A protein surface that mixes greasy side chains with charged loops poses a double problem. A binder has to cover the nonpolar parts, yet every polar group it buries along the way gives up water and needs a new partner. The target here, a bacterial plasmid stabilization protein, offered such a surface, with valine, leucine and isoleucine on its strands and acidic residues in a neighbouring loop. The binder was a nanobody of 120 residues.

Target sequence: MIQLVWTHTFARTARRFLKRTPHLRGEFEHTLRQLEEDPSHPKLRLHPLKGKLAGKHAVSLTYSHRIVLILALEDDQIILLDVGTHDQAYR

Starting nanobody: DVQLVESGGGLVQPGGSLRLSCAASGDTSNILLMGWYRQAPGKQRELVATIFSDGDIDYADSVKGRFTISRDNAKNTVYLQMNSLRPEDTAVYYCNALKTRGNGYSTQYWGQGTLVTVSS

Predicted starting complex, target first:
């Protein structure tokens, strides 16, 4: 079982995301459960990020929304960093 | 291949201050973040503060405004300045580093912990 570690930043951006897009709560919760069960599941479209975000990964929440994270799978952990659109996930 | 050594813990009265240090040695290349977790007796280990390689910083709500994380790159050392300490801050504080690997995954490294006790 993979433990999801919520950063303070992720908690803040998740609250904002769900306030703006409440209809995506089910998809958001399902995506987090899938990360706990199998982060390599094809529907997640887990992929590494490049450039300024090198060392981080993203999974798809919708065609336009992503969760940014770090894989620490040797410790059965995923560290959640951000959720939002492509532009909003960049800081 | 990274070793982390914490120091600076101790006994302090409420309202006091401590500065924790975490010195990293070994192969410190490709560290994405360093930070501090703490674990009080009977509780789960919780994330306190993180500093990323790009300089971004993340704090738990419970310590924001009282604790400051900083890094000295020349010494490969991360500090946690803890001010306005409360009895609730009593815990073993663990330094953590996360290093990216060539396969796209990251490995976590932990220090041995340093005890902070806040009591009259």
């Amino acid at each position: 079982m993979i433990q999801l570690v919520w950063t303070h930043t992720f908690a803040r951006t998740a609250r904002r995301f769900l306030k703006r897009t409440p209809h995506l709560r089910g998809e958001f919760e399902h995506t987090l459960r899938q990360l706990e069960e199998d982060p390599s599941h094809p529907k997640l479209r887990l992929h590494p990020l490049k450039g300024k975000l090198a060392g981080k990964h993203a999974v798809s929440l919708t065609y336009s929304h992503r969760i940014v994270l770090i894989l620490a799978l040797e410790d059965d952990q995923i560290i959640l960093l951000d959720v939002g659109t492509h532009d909003q996930a960049y800081r | 291949d990274v070793q982390l050594v914490e120091s600076g813990g101790g006994l302090v009265q409420p309202g006091g201050s401590l500065r924790l240090s975490c010195a990293a040695s070994g192969d410190t290349s490709n560290i994405l973040l360093m930070g501090w977790y703490r674990q009080a007796p009977g509780k789960q280990r919780e994330l306190v503060a993180t500093i990323f390689s790009d300089g971004d910083i993340d704090y738990a709500d419970s310590v924001k405004g009282r604790f400051t994380i900083s890094r000295d790159n020349a010494k490969n050392t991360v500090y946690l300045q803890m001010n306005s300490l409360r009895p609730e801050d009593t815990a073993v504080y663990y330094c953590n580093a996360l290093k990216t690997r060539g396969n796209g995954y990251s490995t976590q490294y932990w220090g041995q912990g340093t005890l902070v006790t806040v009591s009259s």

All structures and binding outcomes described here were predicted by computer, and none was measured. Residues are numbered sequentially along each chain, with no antibody numbering scheme.

In the starting model, the nanobody's CDR3 loop lay along target residues I70 to Q77, its CDR1 met target G55 and I70, and its CDR2 reached target T7 to T9 and L81. Each new design added mutations to the best one so far, called the working design, and was compared with it.

The first design was L32A/Y105S. In CDR1, L32 had rested against target G55 and I70, while Y105 in CDR3 had covered target L71 and L73. The modelled interaction became much weaker, and the nanobody could no longer be placed with confidence. Shrinking two large side chains probably removed too much nonpolar contact, although the share of each is unknown. The starting nanobody remained the working design.

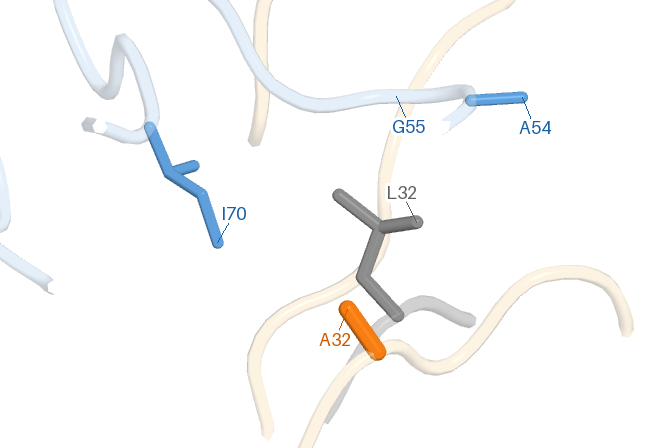
L32A beside target A54, G55 and I70, with the old side chain in gray, the new one in orange and target residues in blue. Here and below, any dashes link polar atoms that lie close in one sampled model; only those that persist from model to model count as bonds in the text.

D56N/T100P altered two residues at the margins: D56 in CDR2 had only grazed target R91, and T100 in CDR3 had grazed target G55. With this pair the modelled interaction grew stronger, and it became the working design. P100 settled against G55, whereas N56 made no consistent contact. The nanobody's G104 gained a backbone hydrogen bond to target H57, and its R101 lost a salt bridge to target E74. Proline restricts the backbone and may have steadied CDR3, but the two mutations were not tested apart.

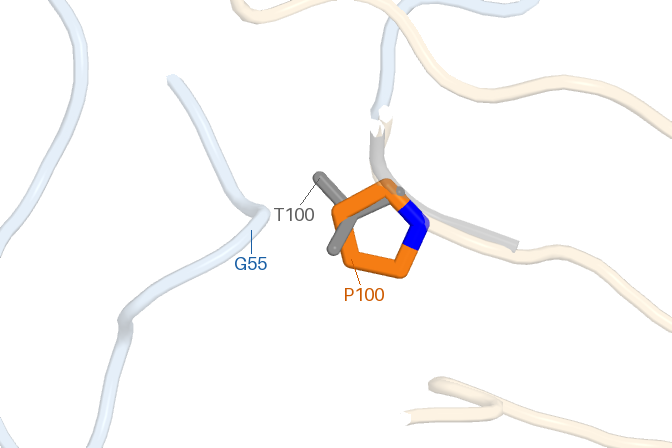
T100P beside target G55.

L32Q/Y105L replaced the leucine lying on target G55 and I70 and the tyrosine lying on target L71 and L73. The modelled interaction weakened, so the pair was dropped. Q32 formed a hydrogen bond to the G55 backbone but did not pack on I70, and L105 kept both leucine contacts. The nanobody's R101 regained its salt bridge to target E74 as its T107 lost a hydrogen bond there. These exchanges give no clear explanation, though less buried nonpolar surface may have contributed.

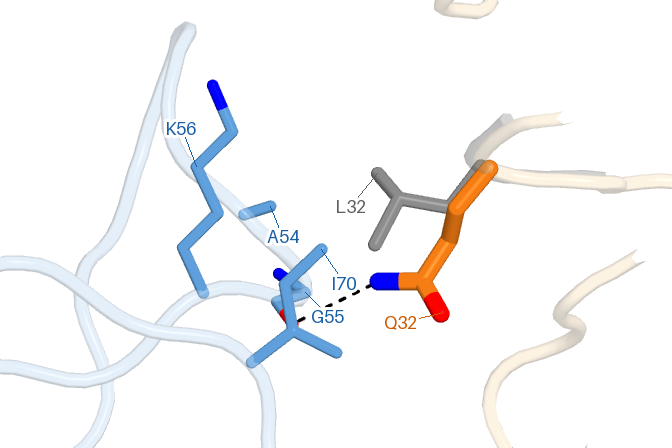
L32Q with target A54, G55, K56 and I70.

L98E changed a single CDR3 residue, a leucine that had sat against target I70 and I79. The result was a far weaker modelled interaction, with no reliable binding position, and L98 was retained. The likely cause was the cost of taking a carboxylate out of water and setting it against two isoleucines, which can offer it neither a hydrogen bond nor an opposite charge.

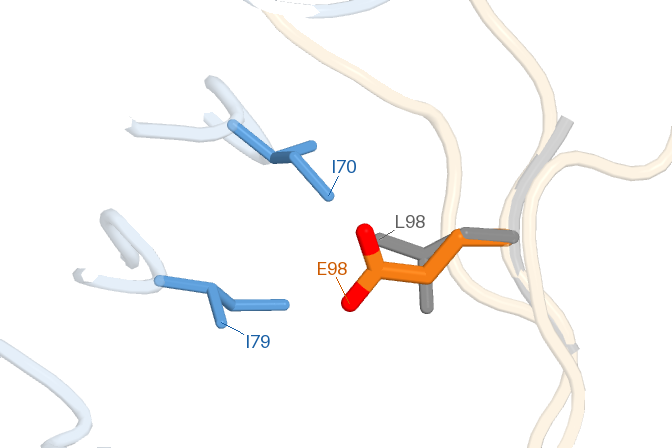
L98E overlaid on the earlier design's pose, next to target I70 and I79.

S106D/Q108N lay further along CDR3. S106 had shared a backbone-to-backbone hydrogen bond with target L71, and Q108 had touched target A72 while hydrogen bonding to D75 and Q77. The modelled interaction weakened sharply, and the design was set aside without a dependable structure. Aspartate may have been repelled by the target's acidic E74 and D75, and asparagine has a shorter reach than glutamine, but neither effect was isolated.

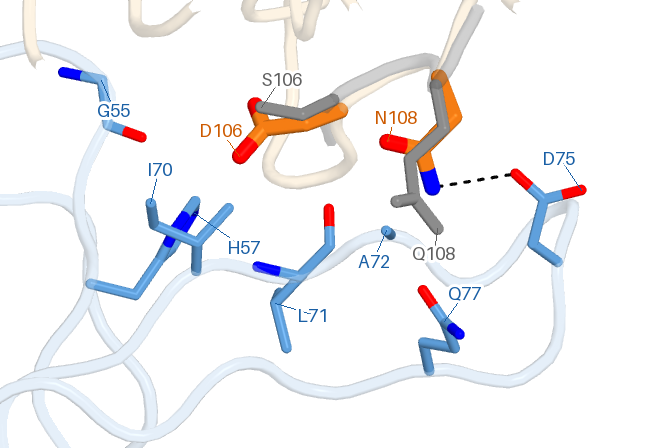
S106D and Q108N among target G55, H57, I70, L71, A72, D75 and Q77.

In L32Q/D58Y, the leucine on target G55 and I70 was exchanged along with D58 of CDR2, which had hydrogen bonded to the backbone of target H8 and T9 and to the T9 side chain. A much weaker modelled interaction followed. No convincing complex emerged, and the working design stayed as it was. Tyrosine could hardly have reproduced the aspartate's compact set of bonds, and the other mutations present may have offered nothing to replace them.

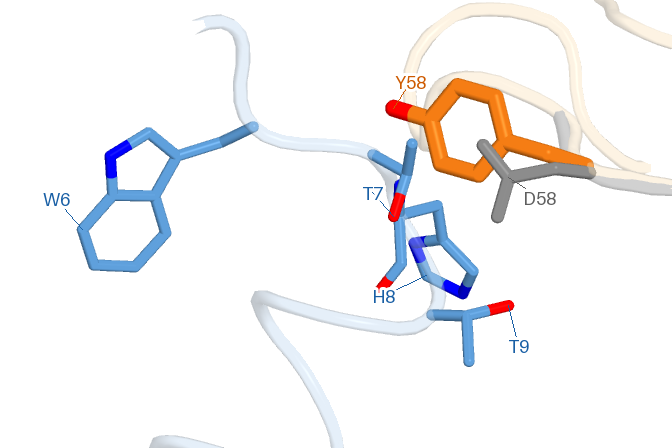
D58Y overlaid on the earlier design's pose, near target W6, T7, H8 and T9.

L32Q/Y105L/Q108R combined an earlier pair, at the residues covering target G55, I70, L71 and L73, with replacement of the glutamine that met target A72, D75 and Q77. The modelled interaction was far weaker than the working design's, the placement was uncertain, and the design was discarded. Since the pair alone had lost less, arginine seemed to add to the damage in this setting, despite the acidic residues nearby. There were no trustworthy contacts to show why.

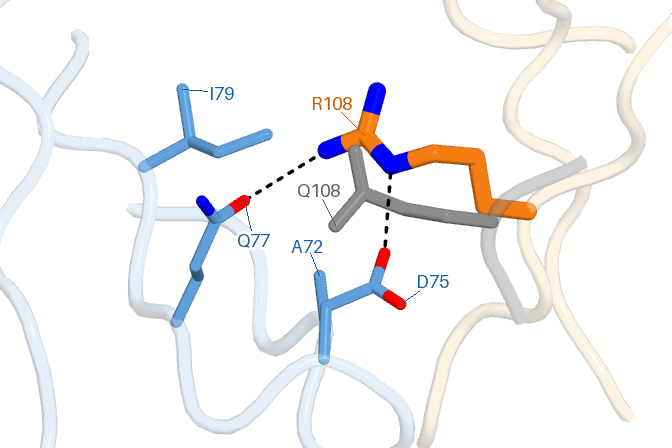
Q108R with target A72, D75, Q77 and I79.

L32K/S106L/Q108N revisited the leucine on target G55 and I70, the serine bonded to the target L71 backbone, and the glutamine at target A72, D75 and Q77. This gave a weaker modelled interaction and was not kept. K32 found no stable partner, and L106 merely brushed the target, without the backbone bond. N108 still bonded to D75 and Q77. The nanobody's Y105 moved from target L71 and L73 to E74, and its G104 lost the bond to target H57. CDR3 had apparently slipped along the strand, which a restored salt bridge from its R101 to E74 did not offset.

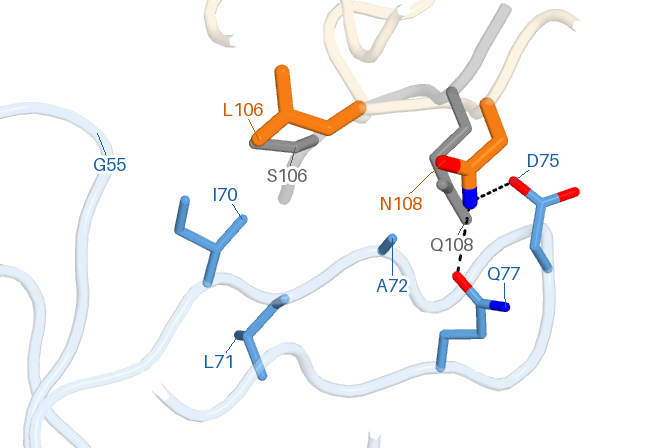
Q108N and S106L near target G55, I70, L71, A72, D75 and Q77.

F52L/I57T/D58Y changed three residues of CDR2. F52 had leaned on target L81, I57 had made no lasting contact, and D58 had held target H8 and T9 through hydrogen bonds. The modelled interaction strengthened, and all three mutations entered the working design.

The nanobody now sat differently on the target. L52 still met L81, T57 formed a backbone-to-backbone hydrogen bond with H8, and Y58 packed against target V5. In the framework, L47 moved from target T7 to V5, Y37 bonded to target Q77, and R45 formed a salt bridge with target D75. In exchange, Y105 left target L73 and S106 lost its bond to target L71. D58Y had earlier been part of a large loss, so its value probably depended on the accompanying mutations and the new orientation.

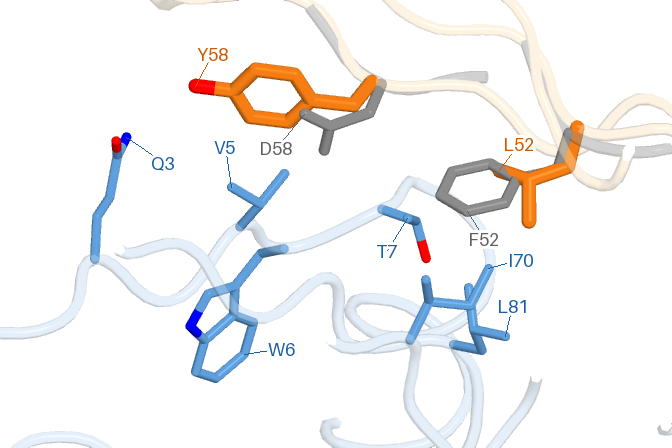
D58Y and F52L, with the old binder overlaid on the new pose, near target Q3, V5, W6, T7, I70 and L81.

Q108R was then made alone, at a point when Q108 had just a hydrogen bond to target D75. The modelled interaction became stronger, and the arginine was carried forward. R108 lay against D75, formed a salt bridge with it and hydrogen bonded to target Q77. The nanobody's L33 and L98 gained contacts with target I79 and A72 respectively, while a few others lapsed, including that of Y105 with target L71. A long, positive side chain plausibly suited this acidic loop in the shifted orientation, although the same mutation had not helped in the earlier background.

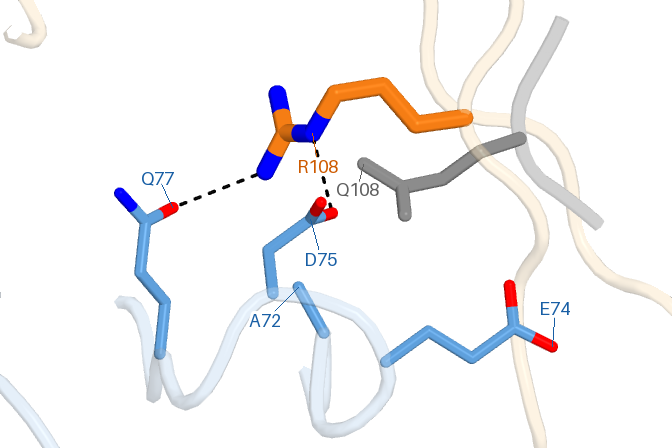
Q108R with target A72, E74, D75 and Q77.

L32Q/G104F replaced the leucine on target G55 and I70 and a CDR3 glycine that by then only skimmed target H57. The outcome was a stronger modelled interaction and a new working design. This time Q32 both bonded to the G55 backbone and packed on I70, using its amide and its carbon chain together. F104 only lightly touched target H57 and L71, but its neighbour Y105 returned to L71 and also packed against and bonded to target E74. Phenylalanine may have helped by shaping the loop, though the gain cannot be assigned to either mutation alone.

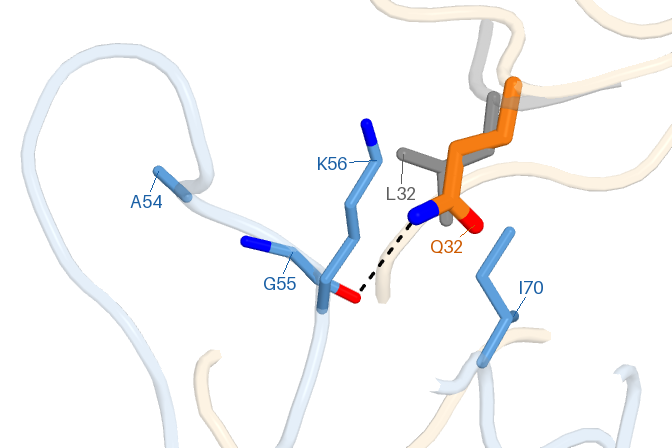
L32Q beside target A54, G55, K56 and I70.

D54S/R101D replaced a CDR2 aspartate that had hydrogen bonded to target Y90 and a CDR3 arginine in faint contact with target E74. The modelled interaction became far weaker, leaving no credible placement, and both original residues stayed. Serine may have been too short to reach Y90, while reversing the charge at position 101 would have put one acid near another. Either could have caused the loss.

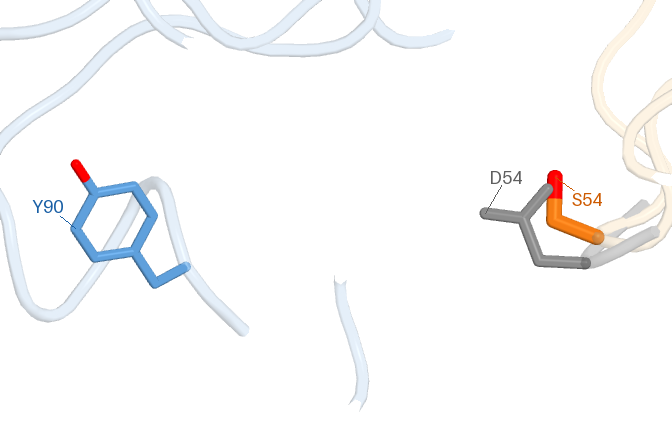
D54S next to target Y90.

N103L altered a CDR3 residue whose backbone had bonded to target H57. The modelled interaction weakened, and asparagine was kept. L103 preserved that bond and added contact with target P48, and the nanobody's F104 packed on P48 and H57, but Y105 lost its hold on target L71. The new nonpolar contacts may have drawn the loop away from a more useful position along the strand.

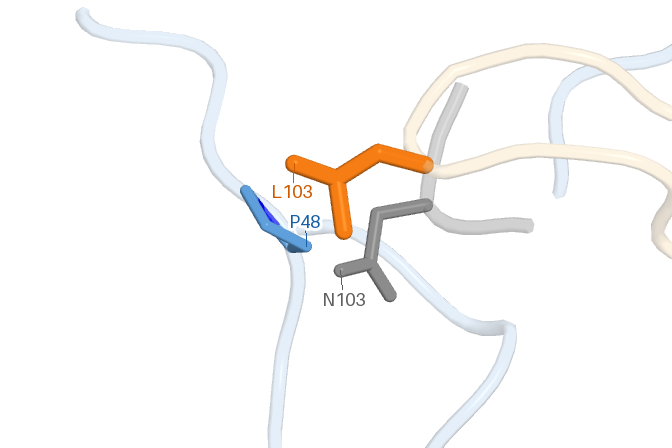
N103L next to target P48.

Y58E/Y105R/S106D put charges at three positions. Y58 had covered target V5, Y105 had met target L71 and E74, and S106 had recovered its backbone bond with L71. The modelled interaction was much weaker, no binding position could be trusted, and the design was rejected. Two aromatic rings had been removed from nonpolar partners and an acid added near the acidic loop, which probably outweighed any attraction between arginine and E74.

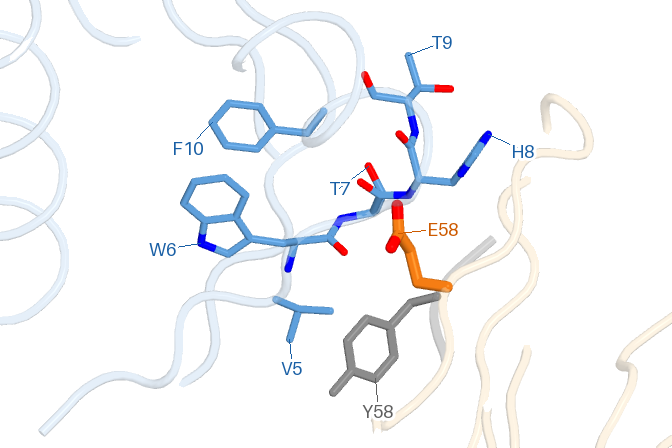
Y58E overlaid on the earlier design's pose, near target V5 through F10.

P100L/R108L exchanged the proline resting on target G55 and the arginine engaged with target D75 and Q77. This pair greatly weakened the modelled interaction, gave no well-defined complex and was not adopted. Leucine can make neither the salt bridge nor the side-chain hydrogen bond of R108, and losing proline may also have loosened CDR3.

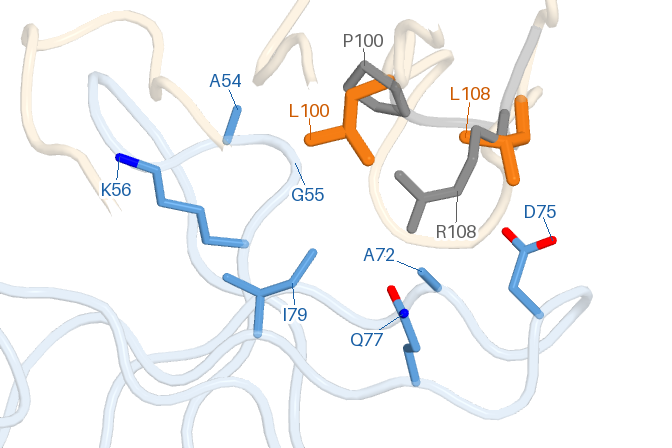
R108L and P100L overlaid on the earlier design's pose, with target A54, G55, K56, A72, D75, Q77 and I79.

Y58W/Y105L replaced two tyrosines, the first on target V5 and the second on target L71 and E74. The modelled interaction came out weaker, leaving the working design unchanged. W58 covered both V5 and target W6, and the nanobody's F104 gained contacts with target L46, H57 and L71. However, L105 scarcely reached E74, and S106 lost its backbone bond to L71. As with N103L, extra packing elsewhere did not seem to compensate for a poorer fit along this strand.

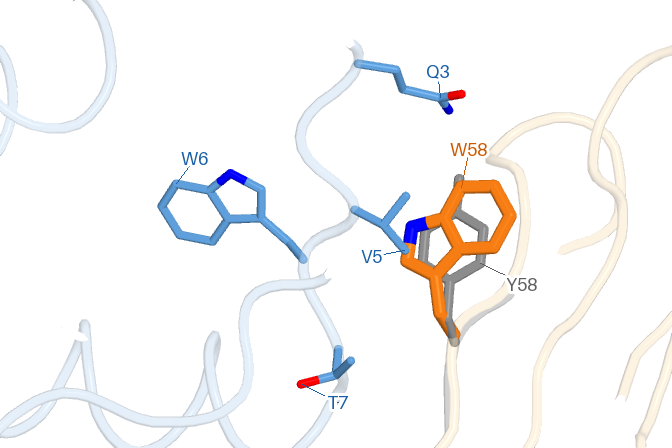
Y58W with target Q3, V5, W6 and T7.

The best design overall was therefore the one produced by adding L32Q/G104F, which differed from the start by L32Q/F52L/D56N/I57T/D58Y/T100P/G104F/Q108R. Its modelled interaction was far stronger than the starting nanobody's, and its interface was predicted with confidence. In that model N56, which had no steady partner when introduced, hydrogen bonded to target T7, H8 and T9.

Final nanobody: DVQLVESGGGLVQPGGSLRLSCAASGDTSNIQLMGWYRQAPGKQRELVATILSDGNTYYADSVKGRFTISRDNAKNTVYLQMNSLRPEDTAVYYCNALKPRGNFYSTRYWGQGTLVTVSS

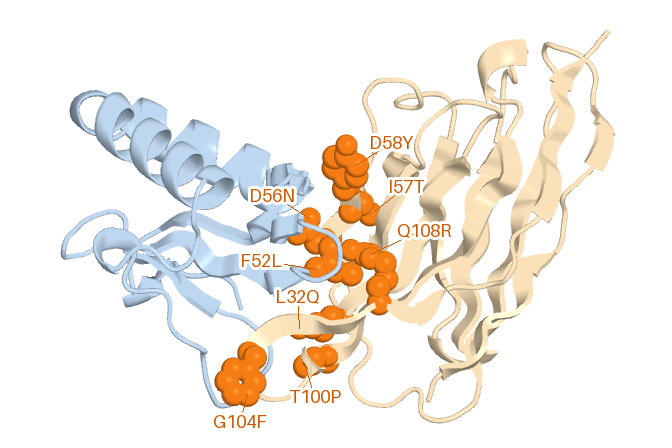
The whole final complex, with the target in pale blue, the nanobody in pale orange and side chains that differ from the start as orange spheres.

For this target, the predictions favored a CDR3 that followed the strand from I70 to A72 and reached the acidic loop beyond it. That meant a nonpolar side chain at nanobody position 98, tyrosine at 105 against target L71 and E74, serine at 106 with its backbone bonded to L71, and, in the final orientation, arginine at 108 for target D75 and Q77. Every design that replaced Y105 or S106 fared worse, although each carried other mutations too. Near target G55, the favored designs had proline at 100 and a residue at 32 able to pack on I70, either leucine or, alongside F104, glutamine. In CDR2 they had tyrosine at 58 over target V5, small polar residues at 56 and 57 bonded to target T7 to T9, and aspartate at 54 for target Y90.

The predictions disfavored charge against the target's isoleucines, added acids near its E74 and D75, and extra hydrophobic contact that came at the expense of the fit along L71. They also suggested judging each mutation in its setting, since L32Q, D58Y and Q108R all appeared in designs with weaker modelled interactions before becoming part of the strongest.